The surface covered by the binder on this target, a polyketide cyclase/dehydrase from Hyphomicrobiales, is formed mainly by helices, with loops and short stretches of strand alongside. It is rich in leucine and aromatic side chains. The starting design, a minibinder of 82 residues, laid its long first helix across this surface and met the edge of it with its third. All structures and binding effects described here were computed, and experiments might show something different.

Target sequence: MTYAHSAQALADIGTSPEVLFDYLDDQASLGSHMQKPSMMMLGGRMSYEFDDAQGRTVGSVIRMQGNILGLVLSVEEVVIERQPPHRKTWETRGHPNLLVIGSYRMGFAINASGRASRLRVCIDYDYPGTFAGKLLGPLFGPIYARWCVNRMAKDAANAFEGSGRS

Starting design: STRALLATYDILRAYGAEDWEEYKDDFLSEGEALLAGSGLSDDIKREFSARAEALRTGPPNDKLRDETFDYLRAAILKLANQ

Co-folded model of the target and the binder:
């Protein structure tokens, strides 16, 4: 599947690829920071529903739902690639109902850097096909995409802050 | 609908205002691109660009930022009504 737009973030992470992958692979735990209040969420939170595989196998389904001032948000993701400790990718299934991003493919890649890791978080995406999406997607979509990948990279960096002290 | 469009814009601008300095340049550039690709008058496009340049080059100015959000909101409404 080909997407019209992309964003990525890079971070140096103070742990091994194996430990970093295990951290990022636990999407139930990572989903909690996407639930934090922000002005975009206006006190609403995205709820996450995982199938029995918990996002840890190819084909695992992750459903997300939210509500912002009466605007229903929903998306389903499917894990399409998982190669521990190096990479994982997931992609939207069906018709996402999101504000400024339509369908997307998101993932991360981890390369060893001595005893540490170099993390790349990527998202490839389209704007929504709706009338509102044609106007607001170009305006806010790139900003939101960058926020998403930066948040994941930053959270990983913060989680392993100080790991190299001993 | 137009009402849903403007409600969505208002939610997103509130987020943008919270982290304005982080993505000010992206927002202004995308706003200029949106208007450039539209059928709106050259006067509207020039006015937005003038406001954008003032925000890029001047000191932090929350009033000008919010007025620029309002200006773009009005332009989006005109596009929705075409």
């Amino acid at each position: 599947m080909t997407y019209a737009h992309s964003a990525q973030a890079l971070a140096d992470i103070g742990t091994s690829p194996e430990v970093l992958f295990d951290y990022l692979d636990d999407q139930a735990s990572l989903g909690s920071h996407m639930q934090k209040p922000s002005m975009m969420m206006l006190g609403g939170r995205m709820s996450y529903e995982f199938d029995d595989a918990q996002g840890r196998t190819v084909g695992s389904v992750i459903r997300m739902q939210g509500n912002i001032l009466g605007l229903v948000l929903s998306v389903e993701e499917v894990v399409i690639e998982r190669q521990p400790p190096h990479r994982k990718t997931w992609e939207t299934r069906g018709h996402p109902n999101l504000l400024v991003i339509g369908s997307y493919r998101m993932g991360f890649a981890i390369n060893a850097s001595g005893r540490a890791s170099r993390l790349r978080v990527c998202i490839d995406y389209d704007y929504p096909g709706t009338f509102a999406g044609k106007l607001l997607g170009p305006l806010f979509g790139p900003i939101y995409a960058r926020w998403c990948v930066n948040r994941m990279a930053k959270d990983a960096a913060n989680a392993f802050e100080g790991s190299g002290r001993s | 609908s137009t009402r849903a469009l403007l409600a969505t814009y208002d939610i997103l601008r509130a987020y943008g205002a919270e982290d304005w300095e982080e993505y000010k340049d992206d927002f202004l550039s995308e706003g200029e691109a949106l208007l450039a690709g539209s059928g709106l008058s050259d006067d509207i496009k020039r006015e937005f660009s003038a406001r954008a340049e003032a925000l890029r080059t001047g000191p932090p100015n929350d009033k000008l930022r919010d007025e620029t959000f309002d200006y773009l909101r009005a332009a989006i409404l005109k596009l929705a009504n075409q």

Each trial made one or more substitutions in the current lead, the highest-ranked design up to that point, and was judged against it.

## Trial 1: Y15Q

The predicted outcome of Y15Q was no real change in binding to the target. In the starting design, Tyr15 of the binder's first helix rested against the target's Ser38 and Met39. Glutamine kept the contact with Met39 and gave up the one with Ser38, which suggests that the ring contributed little in this arrangement that a flexible polar side chain could not supply. The starting design remained the current lead.

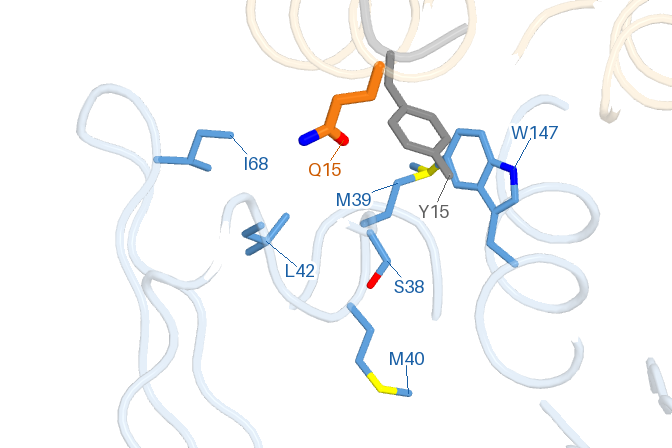
Y15Q, with the old side chain in gray, the new one in orange and target residues, including Ser38 and Met39, in blue. Here and below, any dashes link polar atoms that lie close in one sampled model; only those that persist from model to model count as bonds in the text.

## Trial 2: I11W

I11W was a large loss for predicted binding. Ile11, on the binder's first helix, had nestled among the target's Leu42, Ile68 and Leu69. With tryptophan there, the binder could not be placed reliably, so no new contacts could be assigned. A plausible inference is that the broad, rigid indole was too large for an aliphatic cluster that accommodated isoleucine. Ile11 was kept.

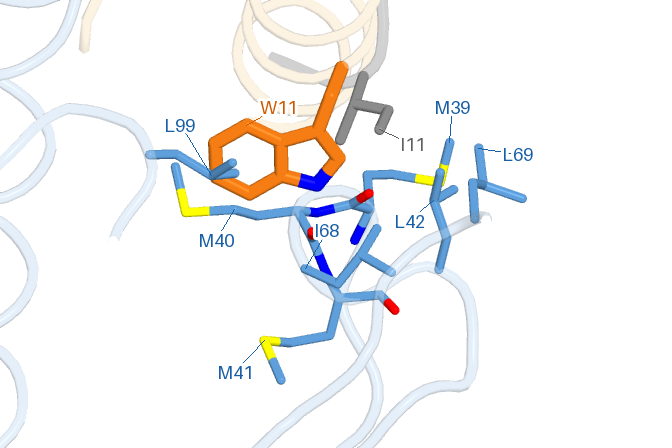
I11W, with the variant laid onto the earlier design's pose, near target residues Met39, Leu42, Ile68, Leu69 and Leu99.

## Trial 3: L12M

With the current lead as the baseline, L12M raised predicted affinity for the target. Leu12 of the first helix had touched the target's Val100 and Phe140, and methionine held both while also reaching Met39. Nearby, the binder's Ala7 gained a contact with target Leu71, and its Ile11 with target Leu99. Methionine is nonpolar like leucine but longer and unbranched, which probably let it follow this uneven hydrophobic surface more closely. The variant became the current lead.

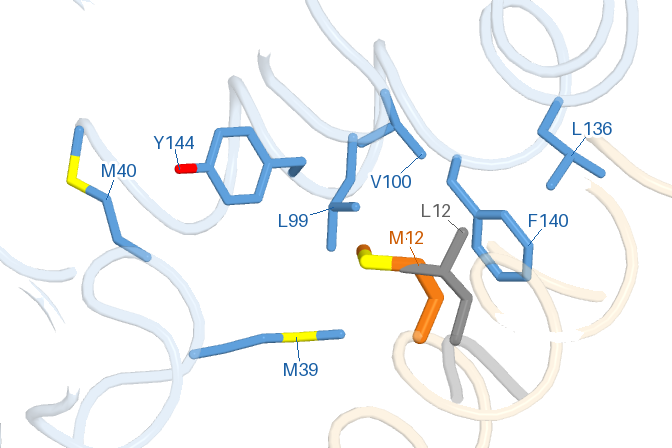
L12M among target residues Met39, Val100, Phe140 and Tyr144.

## Trial 4: A80N

The computed outcome of A80N was a loss of binding to the target. Ala80, near the end of the binder's third helix, had lain against the target's Phe131, whereas asparagine found no lasting partner and the binder shifted its pose. Binder Leu5 parted from target Ala132 and Leu135, and binder Ala7 from Leu71. New contacts, from binder Arg3 to Leu69 and Leu71 and from binder Thr8 to Val100, did not make up the difference. A larger, polar amide seems to have suited the phenyl ring less well than a methyl group did, and Ala80 stayed.

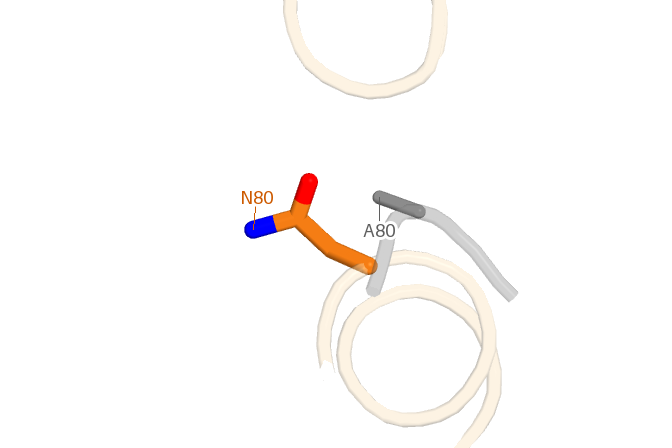
A80N, with the old binder laid onto the new pose and no target residue close enough to be drawn.

## Trial 5: Y15L

Y15L was a large loss for modelled binding. In the current lead, which now carried Met12, the binder's Tyr15 lay against the target's Met39, Leu42 and Ile68 and hydrogen-bonded to the backbone of Leu42 and Gly43. Leucine made none of these contacts and met target Trp147 instead. The binder's Ala7 also lost Leu71, and its Tyr9 lost Leu136 and Leu139.

Leucine lacks the reach and hydrogen-bonding ability of both tyrosine and the previously tolerated glutamine. That may have mattered in this particular arrangement, although glutamine had been tried in a different background. The substitution was dropped.

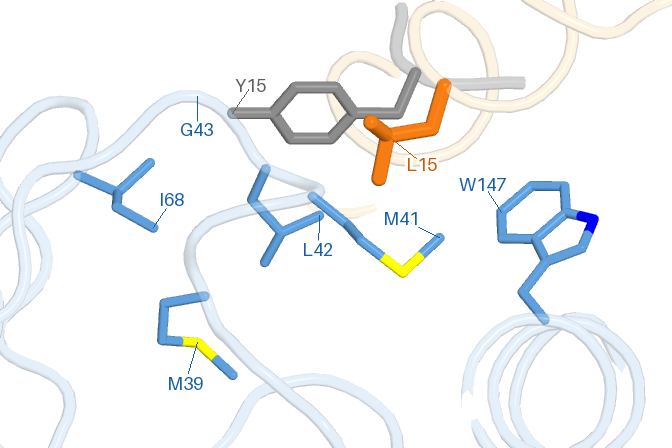
Y15L with target residues Met39, Leu42, Gly43, Ile68 and Trp147.

## Trial 6: E30R

Relative to the current lead, E30R raised computed affinity for the target. Glu30, farther along the binder's first helix, had contacted the target's Leu139 and Pro142. Arginine preserved that packing and added a hydrogen bond to the backbone of Pro138, while elsewhere binder Tyr15 lost touch with target Leu42. A guanidinium group can donate a hydrogen bond to a backbone carbonyl, which a carboxylate cannot. The gain may have come from that bond, from removing a negative charge beside a nonpolar patch, or from both. E30R was carried forward.

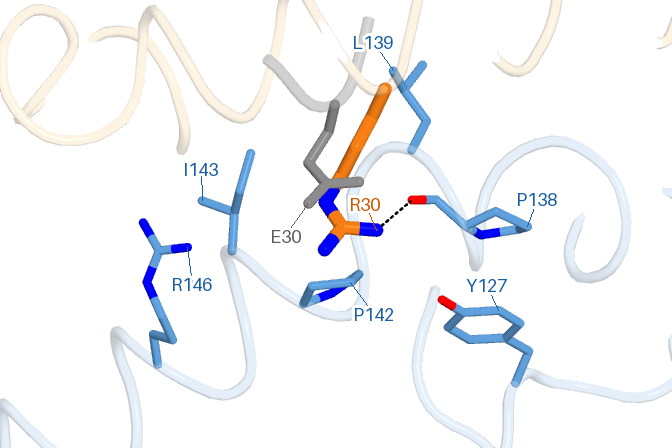
E30R beside target residues Pro138, Leu139, Pro142 and Arg146.

## Trial 7: D26A+L79P+A80E

The predicted outcome of D26A+L79P+A80E was a large loss of binding to the target. In the current lead, Asp26 of the first helix formed a salt bridge with the target's Arg146. On the third helix, Leu79 grazed target Leu135 and Ala80 sat against target Phe131. The variant had no dependable pose from which to read contacts.

Each substitution offered a possible cause. Alanine removed the charge needed for the salt bridge, proline tends to disrupt a helix, and glutamate put a charge where a methyl group had met an aromatic ring. Their shares could not be separated, and none was retained.

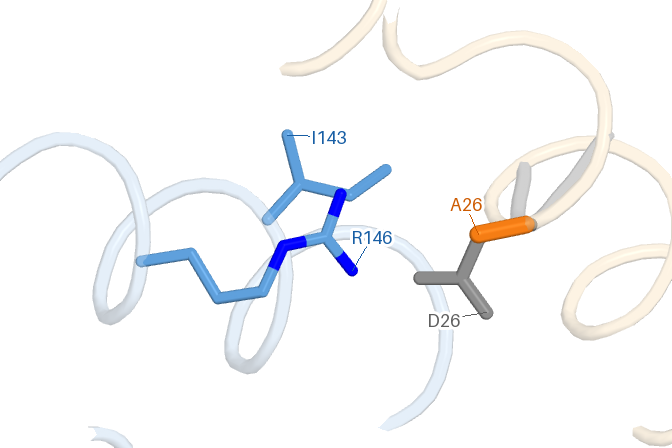
D26A, with the variant laid onto the earlier design's pose, beside target residues Ile143 and Arg146.

## Trial 8: M12F+Y15L+L64V

M12F+Y15L+L64V was predicted to be binding-neutral. The binder's Met12 by now contacted the target's Val100, Phe140 and Tyr144. Phenylalanine kept these and added Leu99, which binder Ile11 ceased to touch. Binder Tyr15 had come to lie against target Tyr144 and Trp147, and leucine held both and added Ser38. Position 64, on the third helix, made no lasting contact with the target as either leucine or valine.

Y15L had been very costly alone in an earlier lead. Either its changed surroundings or the accompanying substitutions could explain why it was tolerated here. The current lead was unchanged.

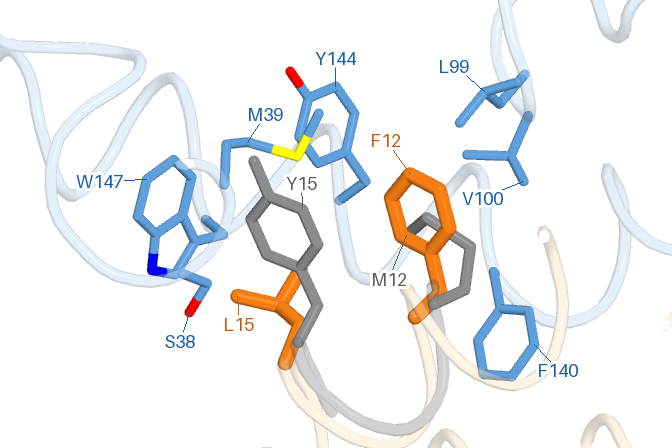
M12F+Y15L with target residues Ser38, Leu99, Val100, Phe140, Tyr144 and Trp147.

## Trial 9: D19V

Against the current lead, D19V raised predicted affinity for the target. Position 19 of the binder's first helix only brushed the target's Trp147, whether it held aspartate or valine, so its own contacts did not explain the gain. One turn along, however, binder Tyr23 acquired a hydrogen bond to target Asn150. Removing a charge near the indole may have helped this stretch of helix settle against the target. Val19 joined Met12 and Arg30 in the current lead.

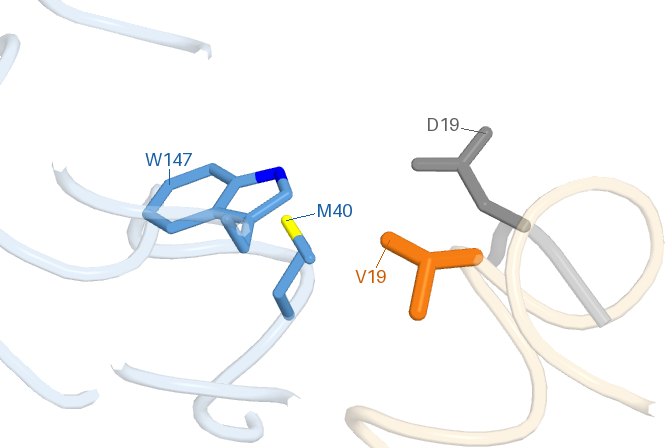
D19V with target residues Met40 and Trp147.

## Trial 10: T2E+Y15F+G16L

The modelled outcome of T2E+Y15F+G16L was a gain in binding to the target. All three positions lay in the binder's first helix. Neither threonine nor glutamate at position 2 engaged the target consistently, and Phe15 kept the contacts that tyrosine had made with target Tyr144 and Trp147. Leu16 lightly touched the target's Phe140 and Ile143, where glycine had had no regular partner, and binder Glu18 gained a contact with target Ser38.

Leucine favors a helix more than glycine does, and a hydroxyl may have been unnecessary among aromatic neighbors, but no variant isolated either effect. All three substitutions passed into the current lead.

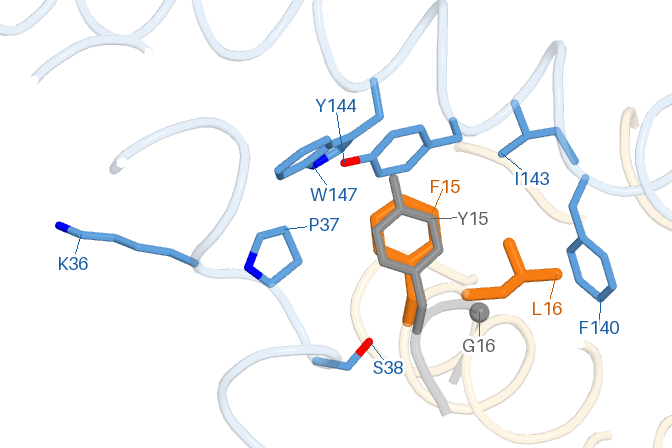
Y15F+G16L with target residues Ser38, Phe140, Ile143, Tyr144 and Trp147.

## Trial 11: R3W

R3W was neutral for computed binding. Arg3, near the start of the binder's first helix, had skimmed the target's Leu69, Gly70 and Leu71. Tryptophan sat more firmly against Gly70 and Leu71, while the contact between binder Glu18 and target Ser38 disappeared. Closer packing at this end of the interface apparently brought no net benefit, and Arg3 stayed.

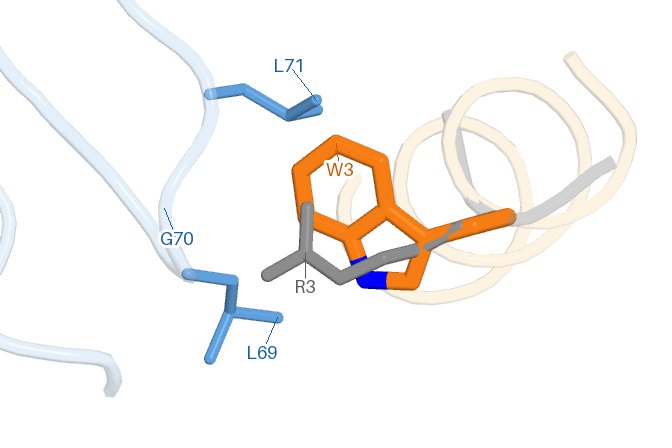
R3W beside target residues Leu69, Gly70 and Leu71.

## Trial 12: R30L

R30L kept predicted affinity for the target at about the level of the current lead. Leucine gave up the hydrogen bond from binder Arg30 to the backbone of target Pro138, but maintained the contacts with Leu139 and Pro142 and added Ile143. The hydrogen bond therefore appeared replaceable. Extra nonpolar contact may have compensated for it, or the earlier gain may have owed most to the removal of glutamate. Arg30 was kept.

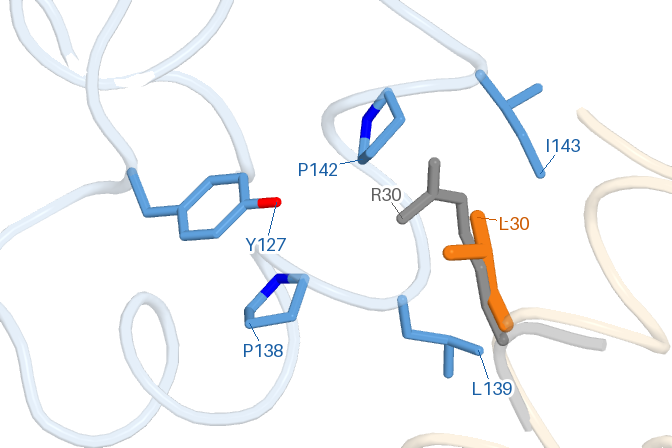
R30L with target residues Pro138, Leu139, Pro142 and Ile143.

## Trial 13: F27Y

The computed outcome of F27Y was no real change in binding to the target. Phe27 of the first helix had rested on the target's Leu139, Phe140 and Ile143. Tyrosine retained Leu139 and Phe140 but not Ile143, and binder Tyr9 picked up a contact with target Leu139. The shared aromatic ring probably did most of the work, with the hydroxyl merely tolerated. The current lead retained Phe27.

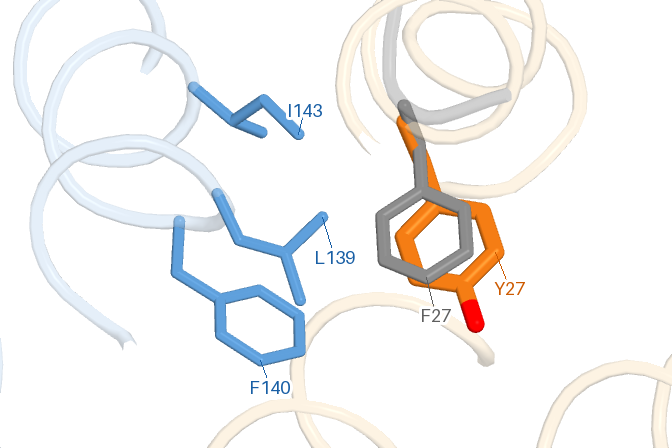
F27Y against target residues Leu139, Phe140 and Ile143.

## Trial 14: A7L

A7L was modelled as binding-neutral. Ala7 of the first helix touched the target's Leu71, and leucine extended the contact to Leu69. There was evidently room for a larger nonpolar side chain, but as at binder position 3, covering more of this strand and loop brought no clear reward. The substitution was not carried forward.

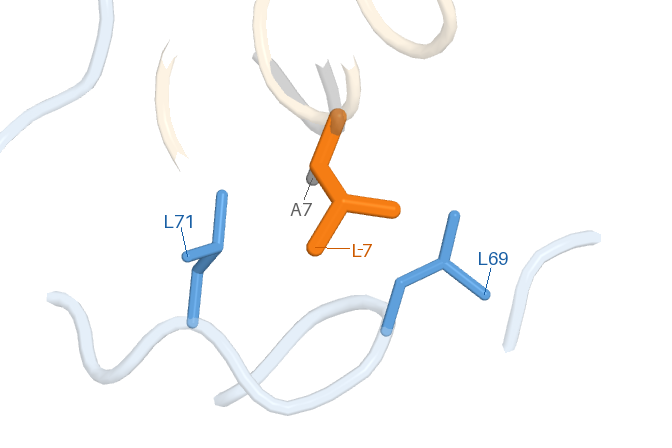
A7L beside target residues Leu69 and Leu71.

## Trial 15: L34Y

With the current lead as the baseline, L34Y left expected affinity for the target about where it was. Leu34, late in the binder's first helix, had made only glancing contact with the target's Leu135 and Leu139. Tyrosine pressed against both and hydrogen-bonded to the backbone of Leu135. Meanwhile, binder Arg30 lost its hydrogen bond to target Pro138 and its contact with Leu139, and gained Ile143. The gains at one position may have been offset by the losses a turn away, and Leu34 stayed.

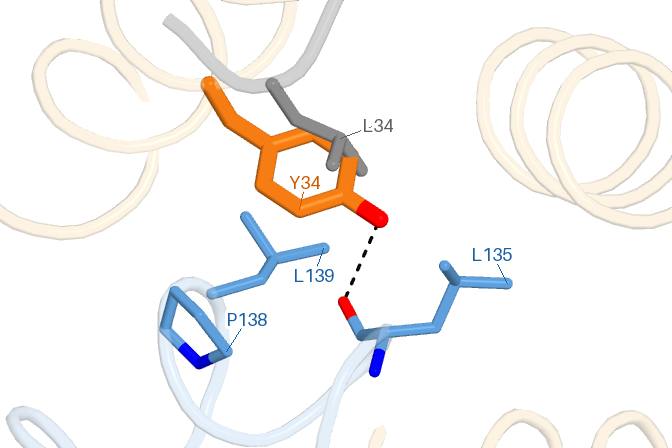
L34Y with target residues Leu135, Pro138 and Leu139.

## The final design and the target's preferences

The best design overall was the lead from trial 10, which differed from the start by T2E+L12M+Y15F+G16L+D19V+E30R. It ranked far above the starting design in predicted binding, and its interface was modelled with confidence.

Final design: SERALLATYDIMRAFLAEVWEEYKDDFLSRGEALLAGSGLSDDIKREFSARAEALRTGPPNDKLRDETFDYLRAAILKLANQ

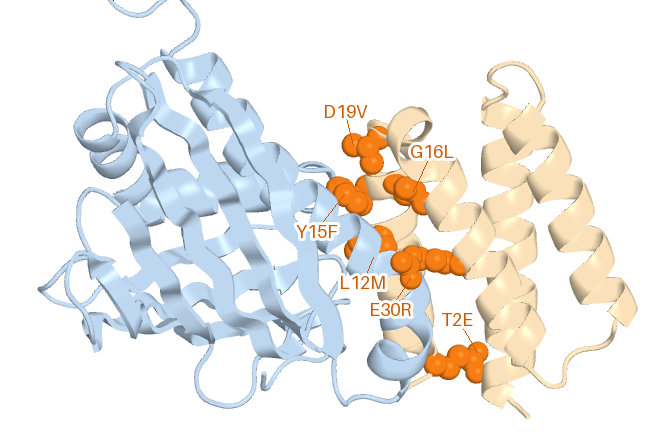
The whole final complex, with the target in pale blue, the binder in pale orange and the side chains that differ from the start as orange spheres.

The predictions favored a long helix with a largely nonpolar face. At its center, binder position 11 suited isoleucine against the target's Met39, Ile68, Leu69 and Leu99, and position 12 suited a flexible methionine against Leu99, Val100, Phe140 and Tyr144. The binder's Phe15 met target Tyr144 and Trp147, although the preference there depended on context, and either phenylalanine or tyrosine served at position 27 against Leu139 and Phe140. Binder Leu5, Thr8 and Tyr9 gathered around target Leu136, while Leu72, Ile76, Leu79 and the small Ala80 of the third helix covered the target from Phe131 to Leu139.

Polar interactions lay along one flank, from binder Tyr23 to target Asn150, from Asp26 to target Arg146 and from Arg30 to the backbone of target Pro138. Arginine or leucine was favored over glutamate at position 30, and valine over aspartate at 19. Larger side chains at binder positions 3, 7 and 34 added contact without improving predicted binding. The predictions weighed against tryptophan at 11, asparagine at 80, leucine at 15 where tyrosine was bonding to the target's backbone, and the combination of a lost salt bridge at 26 with proline and glutamate at the end of the third helix.